# Substitutions in a minibinder against a META domain-containing protein

A leucine lying close to a glutamate on an exposed strand marks the site examined here, on a META domain-containing protein from Rhodobacterales. The starting binder is a helical protein of 73 residues. Every structure and binding outcome below is a computational prediction, and none is a measurement.

Target sequence: MRLFPLVLIAALAGCVGGKGMSGYDANTVFRLIGLDSAPFTARATIQFAEDGRVTGQAPCNSYFAAQTAPYPAFNVENIGATRMACPDLAAETQFFTALQSMSRSEVLGDTLILRNDAGREMVFKAGD

Starting binder sequence: QNYADYFEALYDYYKQKEENGEDFPEDAERQAKQFGEDTLQELGDPDDEEARQATLRFLDLLDLIRRLRRRRQ

Structure prediction before any mutation:
């Protein structure tokens, strides 16, 4: 059926500058490597679904959220996460708090940078 | 290690911005440069050599970009 070509077109659109219908490549997982000009050592990832949902792994928990601003704006709301306790919970709080404060997004090659007007910055690298 | 990954990502970002002829936020670039310079002062130990090299490579790129932009004036 011709809907199969639409799925293919969506995949190709996701490859145009690394962005799909949400403005991001749905197949790319970005790992957080820097937060506010410092390395981030705990595991944190973000992935953008084609329908505007966000999913990922935070230092202790898997999570999901709503992306409510189109690229290159950024806004994440309604973070829901599993409730596992682990030694990295403070880093997880830092990750979620920073993520909710971001208002601009830039994807260039394999790098995603989130920024806000307060001068905060999150640097992610594509991988896994 | 994590410093190396961080400055390698910044290197890739600014290199691609310059190759594409695109602007970048000057405040963000200044902050990244300052962080790189501060990191070099802190990474004096031999065990930090990979991170030190990544940081130096990044700072060298920023210096090159600045020189290239001055030539275009």
């Amino acid at each position: 059926m011709r809907l199969f070509p639409l799925v293919l077109i969506a995949a190709l659109a996701g490859c145009v500058g690394g962005k799909g219908m949400s403005g991001y490549d749905a197949n790319t997982v970005f790992r957080l490597i820097g937060l506010d000009s410092a390395p981030f050592t705990a595991r944190a990832t973000i992935q953008f679904a084609e329908d505007g949902r966000v999913t990922g792994q935070a230092p202790c928990n898997s999570y999901f959220a709503a992306q409510t601003a189109p690229y290159p704006a950024f806004n994440v709301e309604n973070i829901g996460a599993t409730r596992m306790a682990c030694p990295d919970l403070a880093a997880e709080t830092q990750f979620f708090t920073a993520l909710q404060s971001m208002s601009r997004s830039e994807v260039l090659g394999d790098t995603l940078i989130l920024r806000n007007d307060a001068g905060r910055e999150m640097v992610f690298k594509a991988g896994d | 290690q994590n410093y190396a990954d961080y400055f390698e990502a910044l290197y890739d970002y600014y290199k691609q911005k310059e190759e594409n002829g695109e602007d970048f936020p000057e405040d963000a670039e200044r902050q990244a440069k300052q962080f790189g310079e501060d990191t070099l002062q802190e990474l004096g130990d031999p065990d930090d050599e990979e991170a030190r090299q990544a940081t130096l490579r990044f700072l060298d790129l920023l210096d090159l970009i600045r020189r290239l932009r001055r030539r275009r004036q």

At the start, binder helix 1 runs from target P39 and T41, past I33 and V123, to E106 and L108. Its D12 and K17 form salt bridges with target K125 and E106, respectively. The following loop approaches target R115, and helix 2 meets target S37, A38 and P39. Substitutions are always in the binder, and each mutant is built on and compared with the best design so far.

Mutant 1. N2→L/Y6→R is predicted to impair binding severely. In the starting design, N2 rests on target P39 and T41, and Y6 lies against target I33, G34, S37 and V123. The mutant has no reliable pose. Placing a charge on this largely nonpolar patch is a plausible cause, although the two substitutions are not separated.

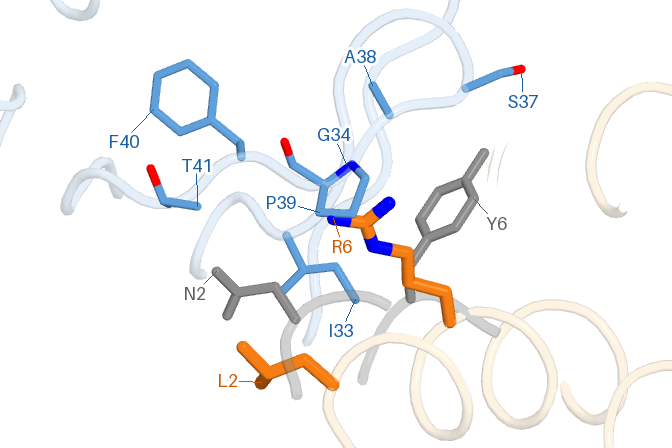
N2→L/Y6→R is overlaid on the earlier pose near target I33, G34, S37, P39 and T41, with old side chains gray, new ones orange and target residues blue. Each close-up shows one of several predicted models, with close polar atoms joined by dashes; the text counts only contacts that most of the models share.

Mutant 2. E22→M/P25→D improves predicted binding. In the binder loop, E22 sits near the like charge of target E106, whereas M22 packs against target L108. D25 only grazes target R104 and R115, giving up the proline's packing on R115, while binder A28 gains contact with R115 and binder Y13 with target T111. Trading repulsion for nonpolar contact probably helps, though neither substitution is tested alone. Both are carried forward.

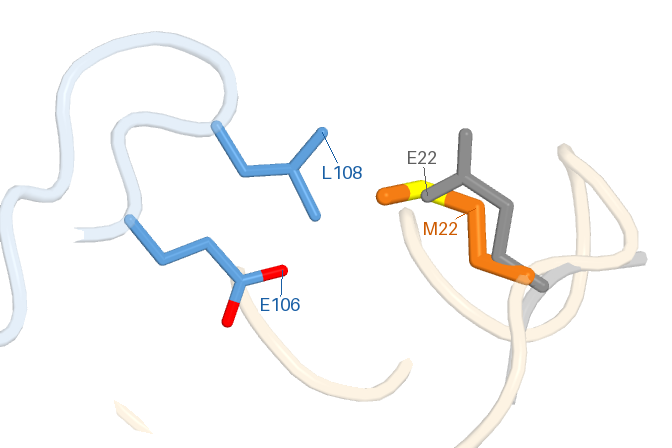
E22→M is shown with target E106 and L108.

Mutant 3. With D5→F/Q31→R, binding is predicted to improve. On helix 1, D5 hardly reaches target I33, but F5 lies against both I33 and target K125. On helix 2, Q31 only brushes target G119, whereas R31 packs against it and hydrogen-bonds to its backbone. The ring's nonpolar surface and the arginine's reach may both contribute, and the pair is retained.

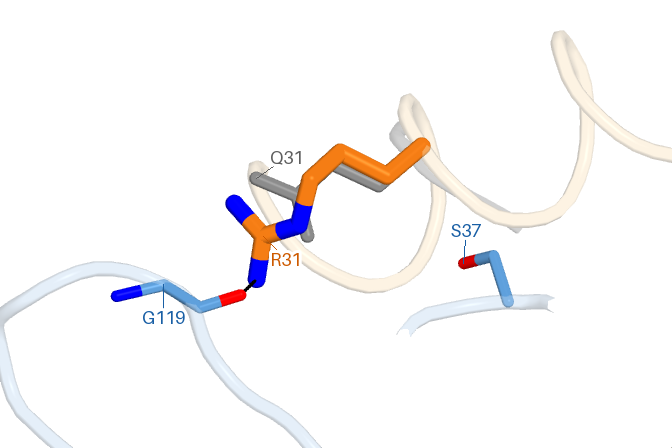
Q31→R is shown with target S37 and G119.

Mutant 4. Q1→R/R31→T is predicted to impair binding greatly. The binder's first residue loses its contact with target T41, which binder N2 now touches. T31 skims target S37 and appears too short to keep the hydrogen bond to target G119. Either loss could matter, and the pair is discarded.

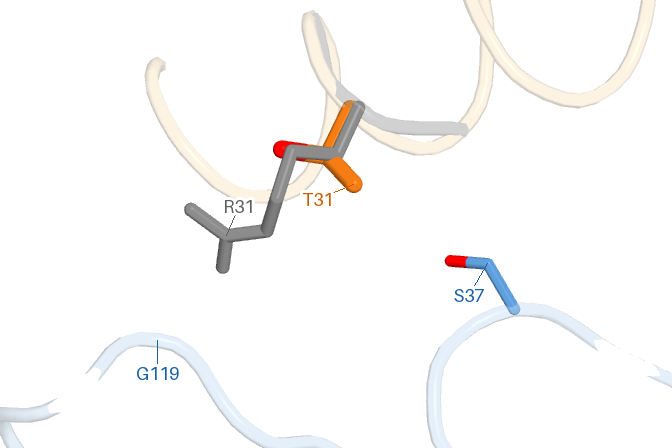
R31→T is shown with target S37 and G119.

Mutant 5. A large impairment of binding is predicted for Q1→E/Y14→N. E1 lacks the glutamine's contact with target T41, N14 loses the tyrosine's marginal contact with target R115, and binder A28 also leaves R115. These losses seem small for the result, so Y14 may also support the binder's own fold. Neither substitution is kept.

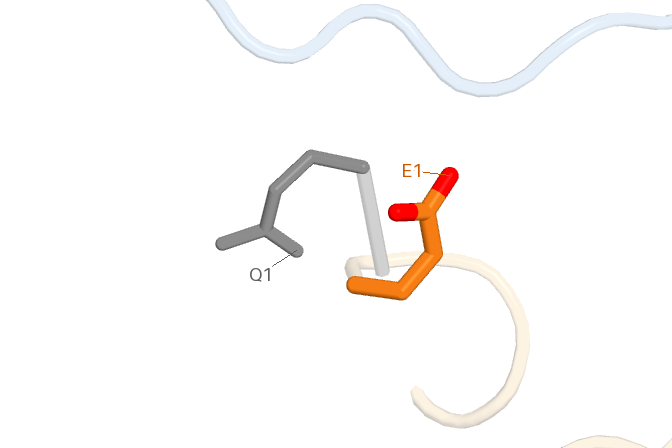
Q1→E is shown with the old binder overlaid on the new pose and no target residue near enough to draw.

Mutant 6. F5→L/R31→F sharply impairs predicted binding. L5 scarcely reaches target I33 and drops the ring's contact with target K125. F31 cannot donate a side-chain hydrogen bond to target G119 and finds no lasting contact. Both interactions gained in mutant 3 are lost together, so their shares remain unknown.

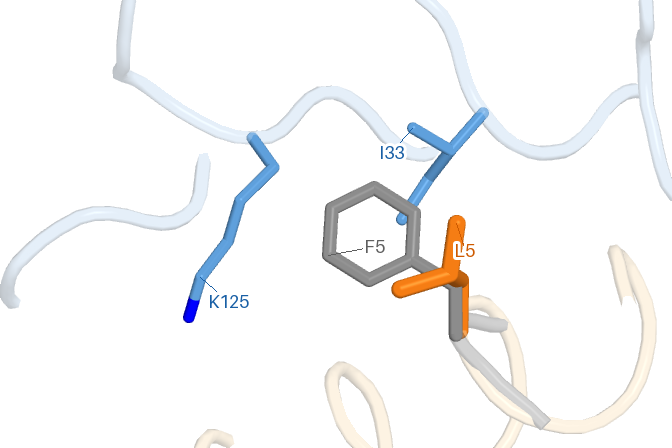
F5→L is shown with target I33 and K125.

Mutant 7. L10→I is predicted to leave binding essentially unchanged. Both side chains pack against target V123 from helix 1, suggesting that either aliphatic shape serves here. The best design so far keeps L10.

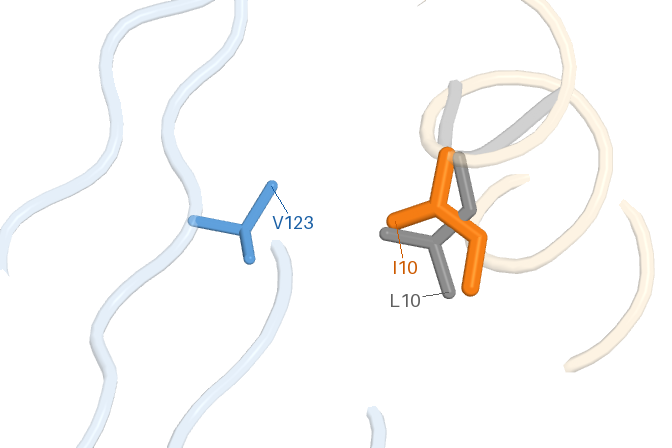
L10→I is shown with target V123.

Mutant 8. Y6→D is predicted to impair binding drastically. The tyrosine covers target I33, G34 and V123, and with aspartate no dependable pose emerges. This single substitution shows that position 6 matters in its own right, probably because a short, charged side chain cannot replace a ring on that surface.

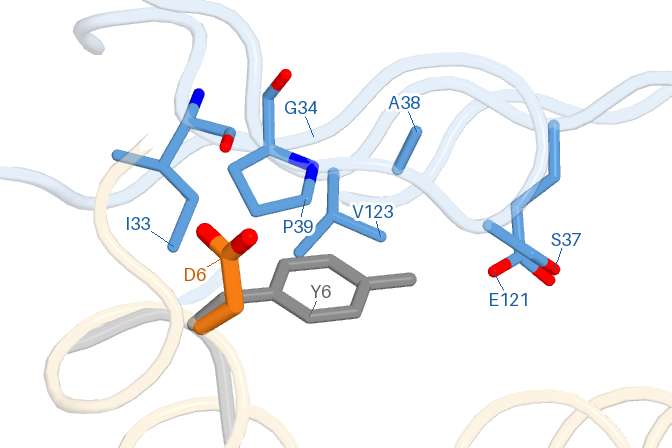
Y6→D is overlaid on the earlier pose near target I33, G34, S37 and V123.

Mutant 9. For Y13→D, the prediction is severely impaired binding. Y13, on helix 1, hydrogen-bonds to target E106 and R115 and packs against target E106, L108, T111 and I113. The mutant's placement is uncertain. Aspartate presumably lacks the reach and surface for these contacts, and it would bring a negative charge toward E106.

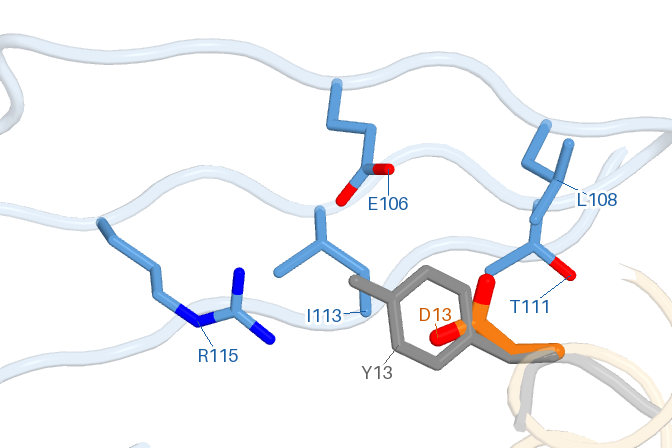
Y13→D is overlaid on the earlier pose among target E106, L108, T111, I113 and R115.

Mutant 10. A9→S/Y14→L is predicted to impair binding greatly. Like the alanine, S9 just grazes target I33 and K125, while L14 loses the faint contact with target R115. Binder Y6 trades target V123 for A38 and P39, and binder A28 leaves R115. The helices may sit differently on the target, but the cause is unresolved and the pair is dropped.

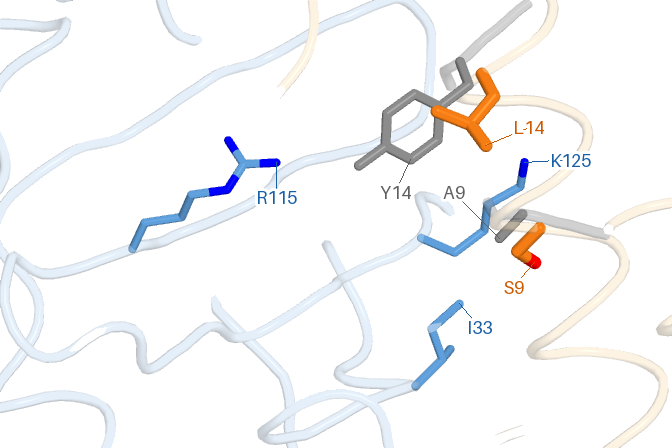
A9→S/Y14→L is shown with target I33, R115 and K125.

Mutant 11. Predicted binding is strongly impaired by Y3→F/A28→D. F3 keeps the tyrosine's packing on target P39. D28, on helix 2, loses the alanine's contact with target R115 and forms no salt bridge in return. Binder R31 now lies near the like charge of R115, and binder F35 loses target A38. A displaced helix 2 is a possible explanation, though position 28 is not isolated.

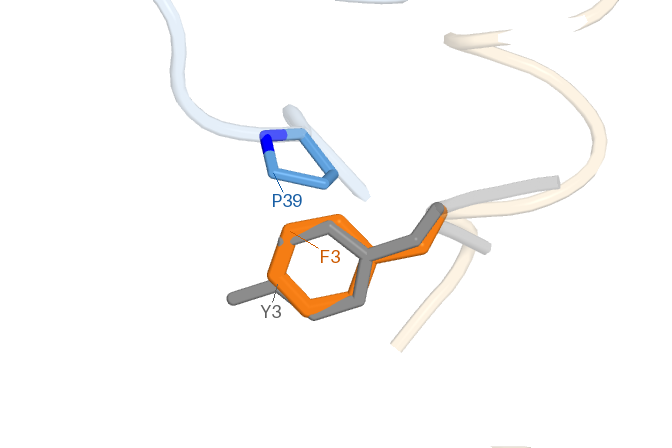
Y3→F is shown with target P39.

Mutant 12. N2→L/F35→L is predicted to impair binding. L2 packs against target T41, where N2 only brushes target P39. On helix 2, L35 keeps target S37 but gives up A38 and P39. Binder Y6 takes up those two contacts and hydrogen-bonds to the backbone of target D36, while binder A28 and R31 stop packing on target R115 and G119. The new contacts apparently do not compensate, and the pair is not retained.

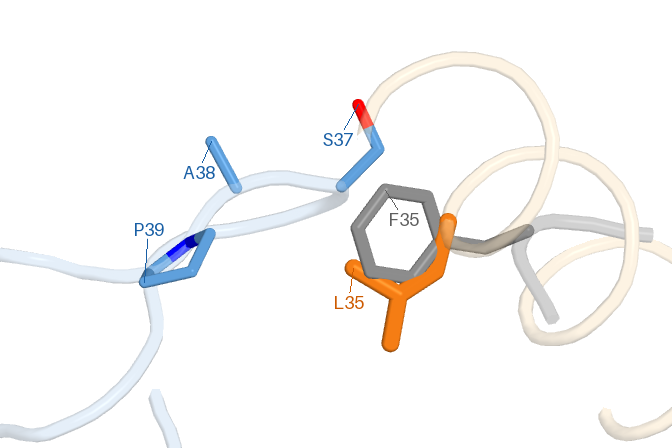
F35→L is shown with target S37, A38 and P39.

Mutant 13. F5→A/K17→M brings a large predicted impairment of binding. A5 retains only a trace of the ring's contact with target I33 and none with target K125. M17 packs against target E106 and L108 but cannot form the lysine's salt bridge to E106. Binder Y6 also loses I33, and binder D12 approaches the like charge of target D110. Lost packing and lost charge pairing may both contribute.

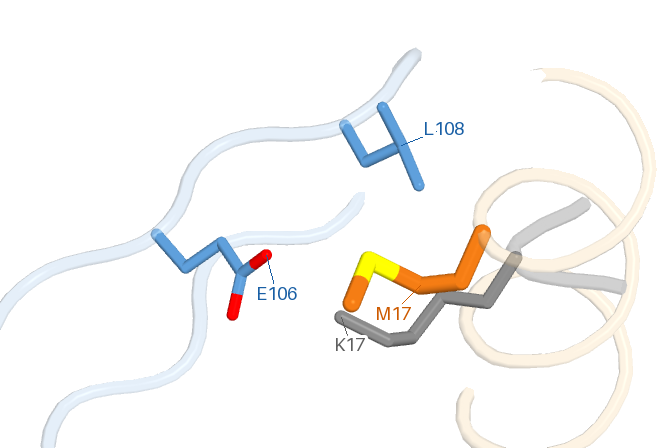
K17→M is shown with target E106 and L108.

Mutant 14. F35→A is predicted to improve binding. Alanine keeps the contact with target S37 and gives up the ring's contacts with A38 and P39. The contacts do not explain the gain, although a small side chain may let helix 2 settle more easily. Since L35 loses the same contacts, that loss alone is unlikely to account for mutant 12. A35 is carried forward.

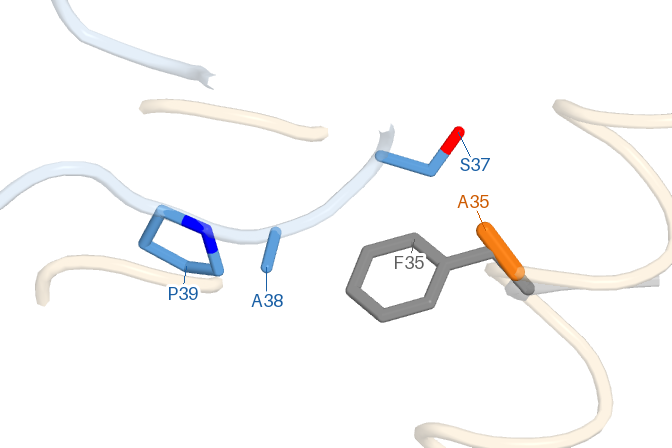
F35→A is shown with target S37, A38 and P39.

Mutant 15. L56→D greatly impairs predicted binding. Neither residue at this helix 3 position makes a lasting contact with the target. Binder D25 and R31 gain salt bridges to target R115 and E121, respectively, and binder L10 gains packing on target V123, but A28 leaves R115 and R31 loses its hold on target G119. The aspartate may disturb the binder's core and thereby shift helix 2.

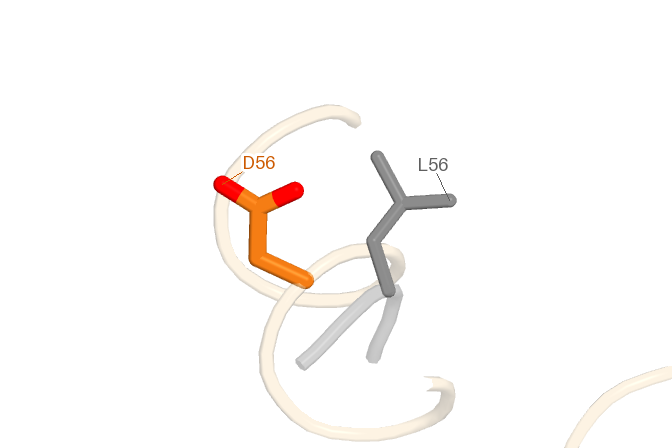
L56→D is shown with no target residue near enough to draw.

Mutant 16. Binding is predicted to be severely impaired by Y6→S. The tyrosine spans target I33, G34, S37 and V123, and the serine mutant has no trustworthy pose. Because serine is neutral, unwanted charge cannot explain every result at this position. Loss of the ring is the feature shared by R6, D6 and S6.

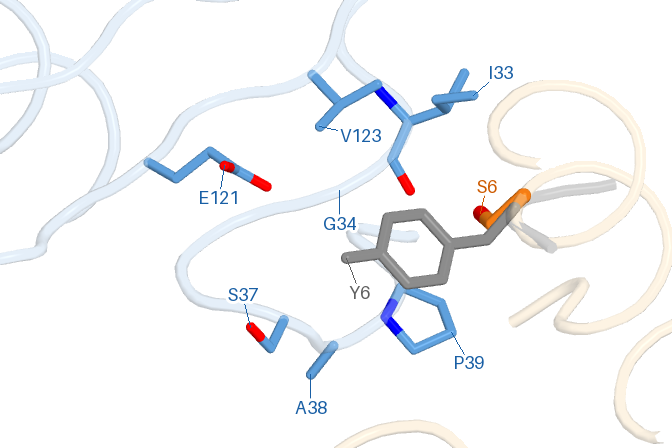
Y6→S is overlaid on the earlier pose near target I33, G34, S37 and V123.

Mutant 17. Y13→E/R31→N is predicted to impair binding heavily. The substitutions remove the tyrosine that links target E106, L108, T111, I113 and R115, and the arginine that bonds to target G119. No reliable pose remains. The result agrees with that of Y13→D, although N31 may add to it.

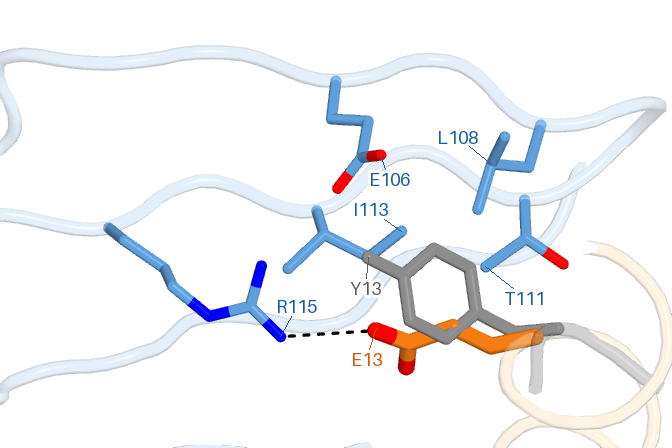
Y13→E is shown with target E106, L108, T111, I113 and R115.

The best design overall is mutant 14, which carries D5→F/E22→M/P25→D/Q31→R/F35→A. It is predicted to bind far better than the starting design, and its interface is modelled with confidence.

Final binder sequence: QNYAFYFEALYDYYKQKEENGMDFDEDAERRAKQAGEDTLQELGDPDDEEARQATLRFLDLLDLIRRLRRRRQ

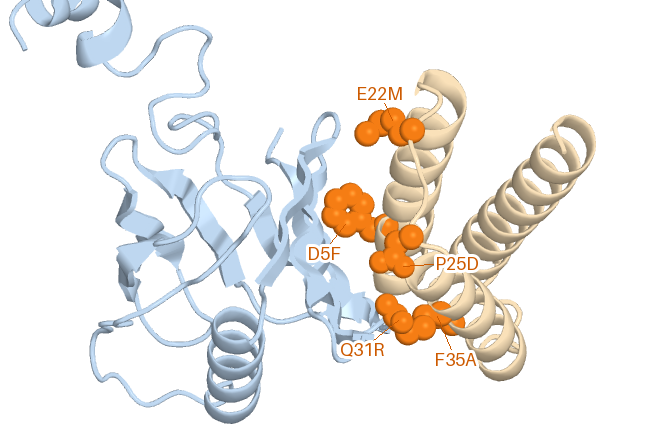
The final complex is shown with the target pale blue, the binder pale orange and side chains that differ from the start as orange spheres.

Against this target, the predictions favor two tyrosines on binder helix 1. Y6 covers target I33, G34, S37 and V123, while Y13 packs on target L108, T111 and I113 and hydrogen-bonds to E106 and R115. Single substitutions support both. Paired substitutions give weaker support for binder F5 against target I33 and K125, K17 opposite target E106, M22 on target L108, and R31 reaching the backbone of target G119. Binder position 35 is favored as alanine, and position 10 accepts leucine or isoleucine.

The predictions disfavor small polar or charged replacements for Y6, acidic replacements for Y13, and aspartate in place of L56, even though that residue is off the interface. More tentatively, they argue against an acidic residue at position 22 and against changes that pull binder A28 away from target R115.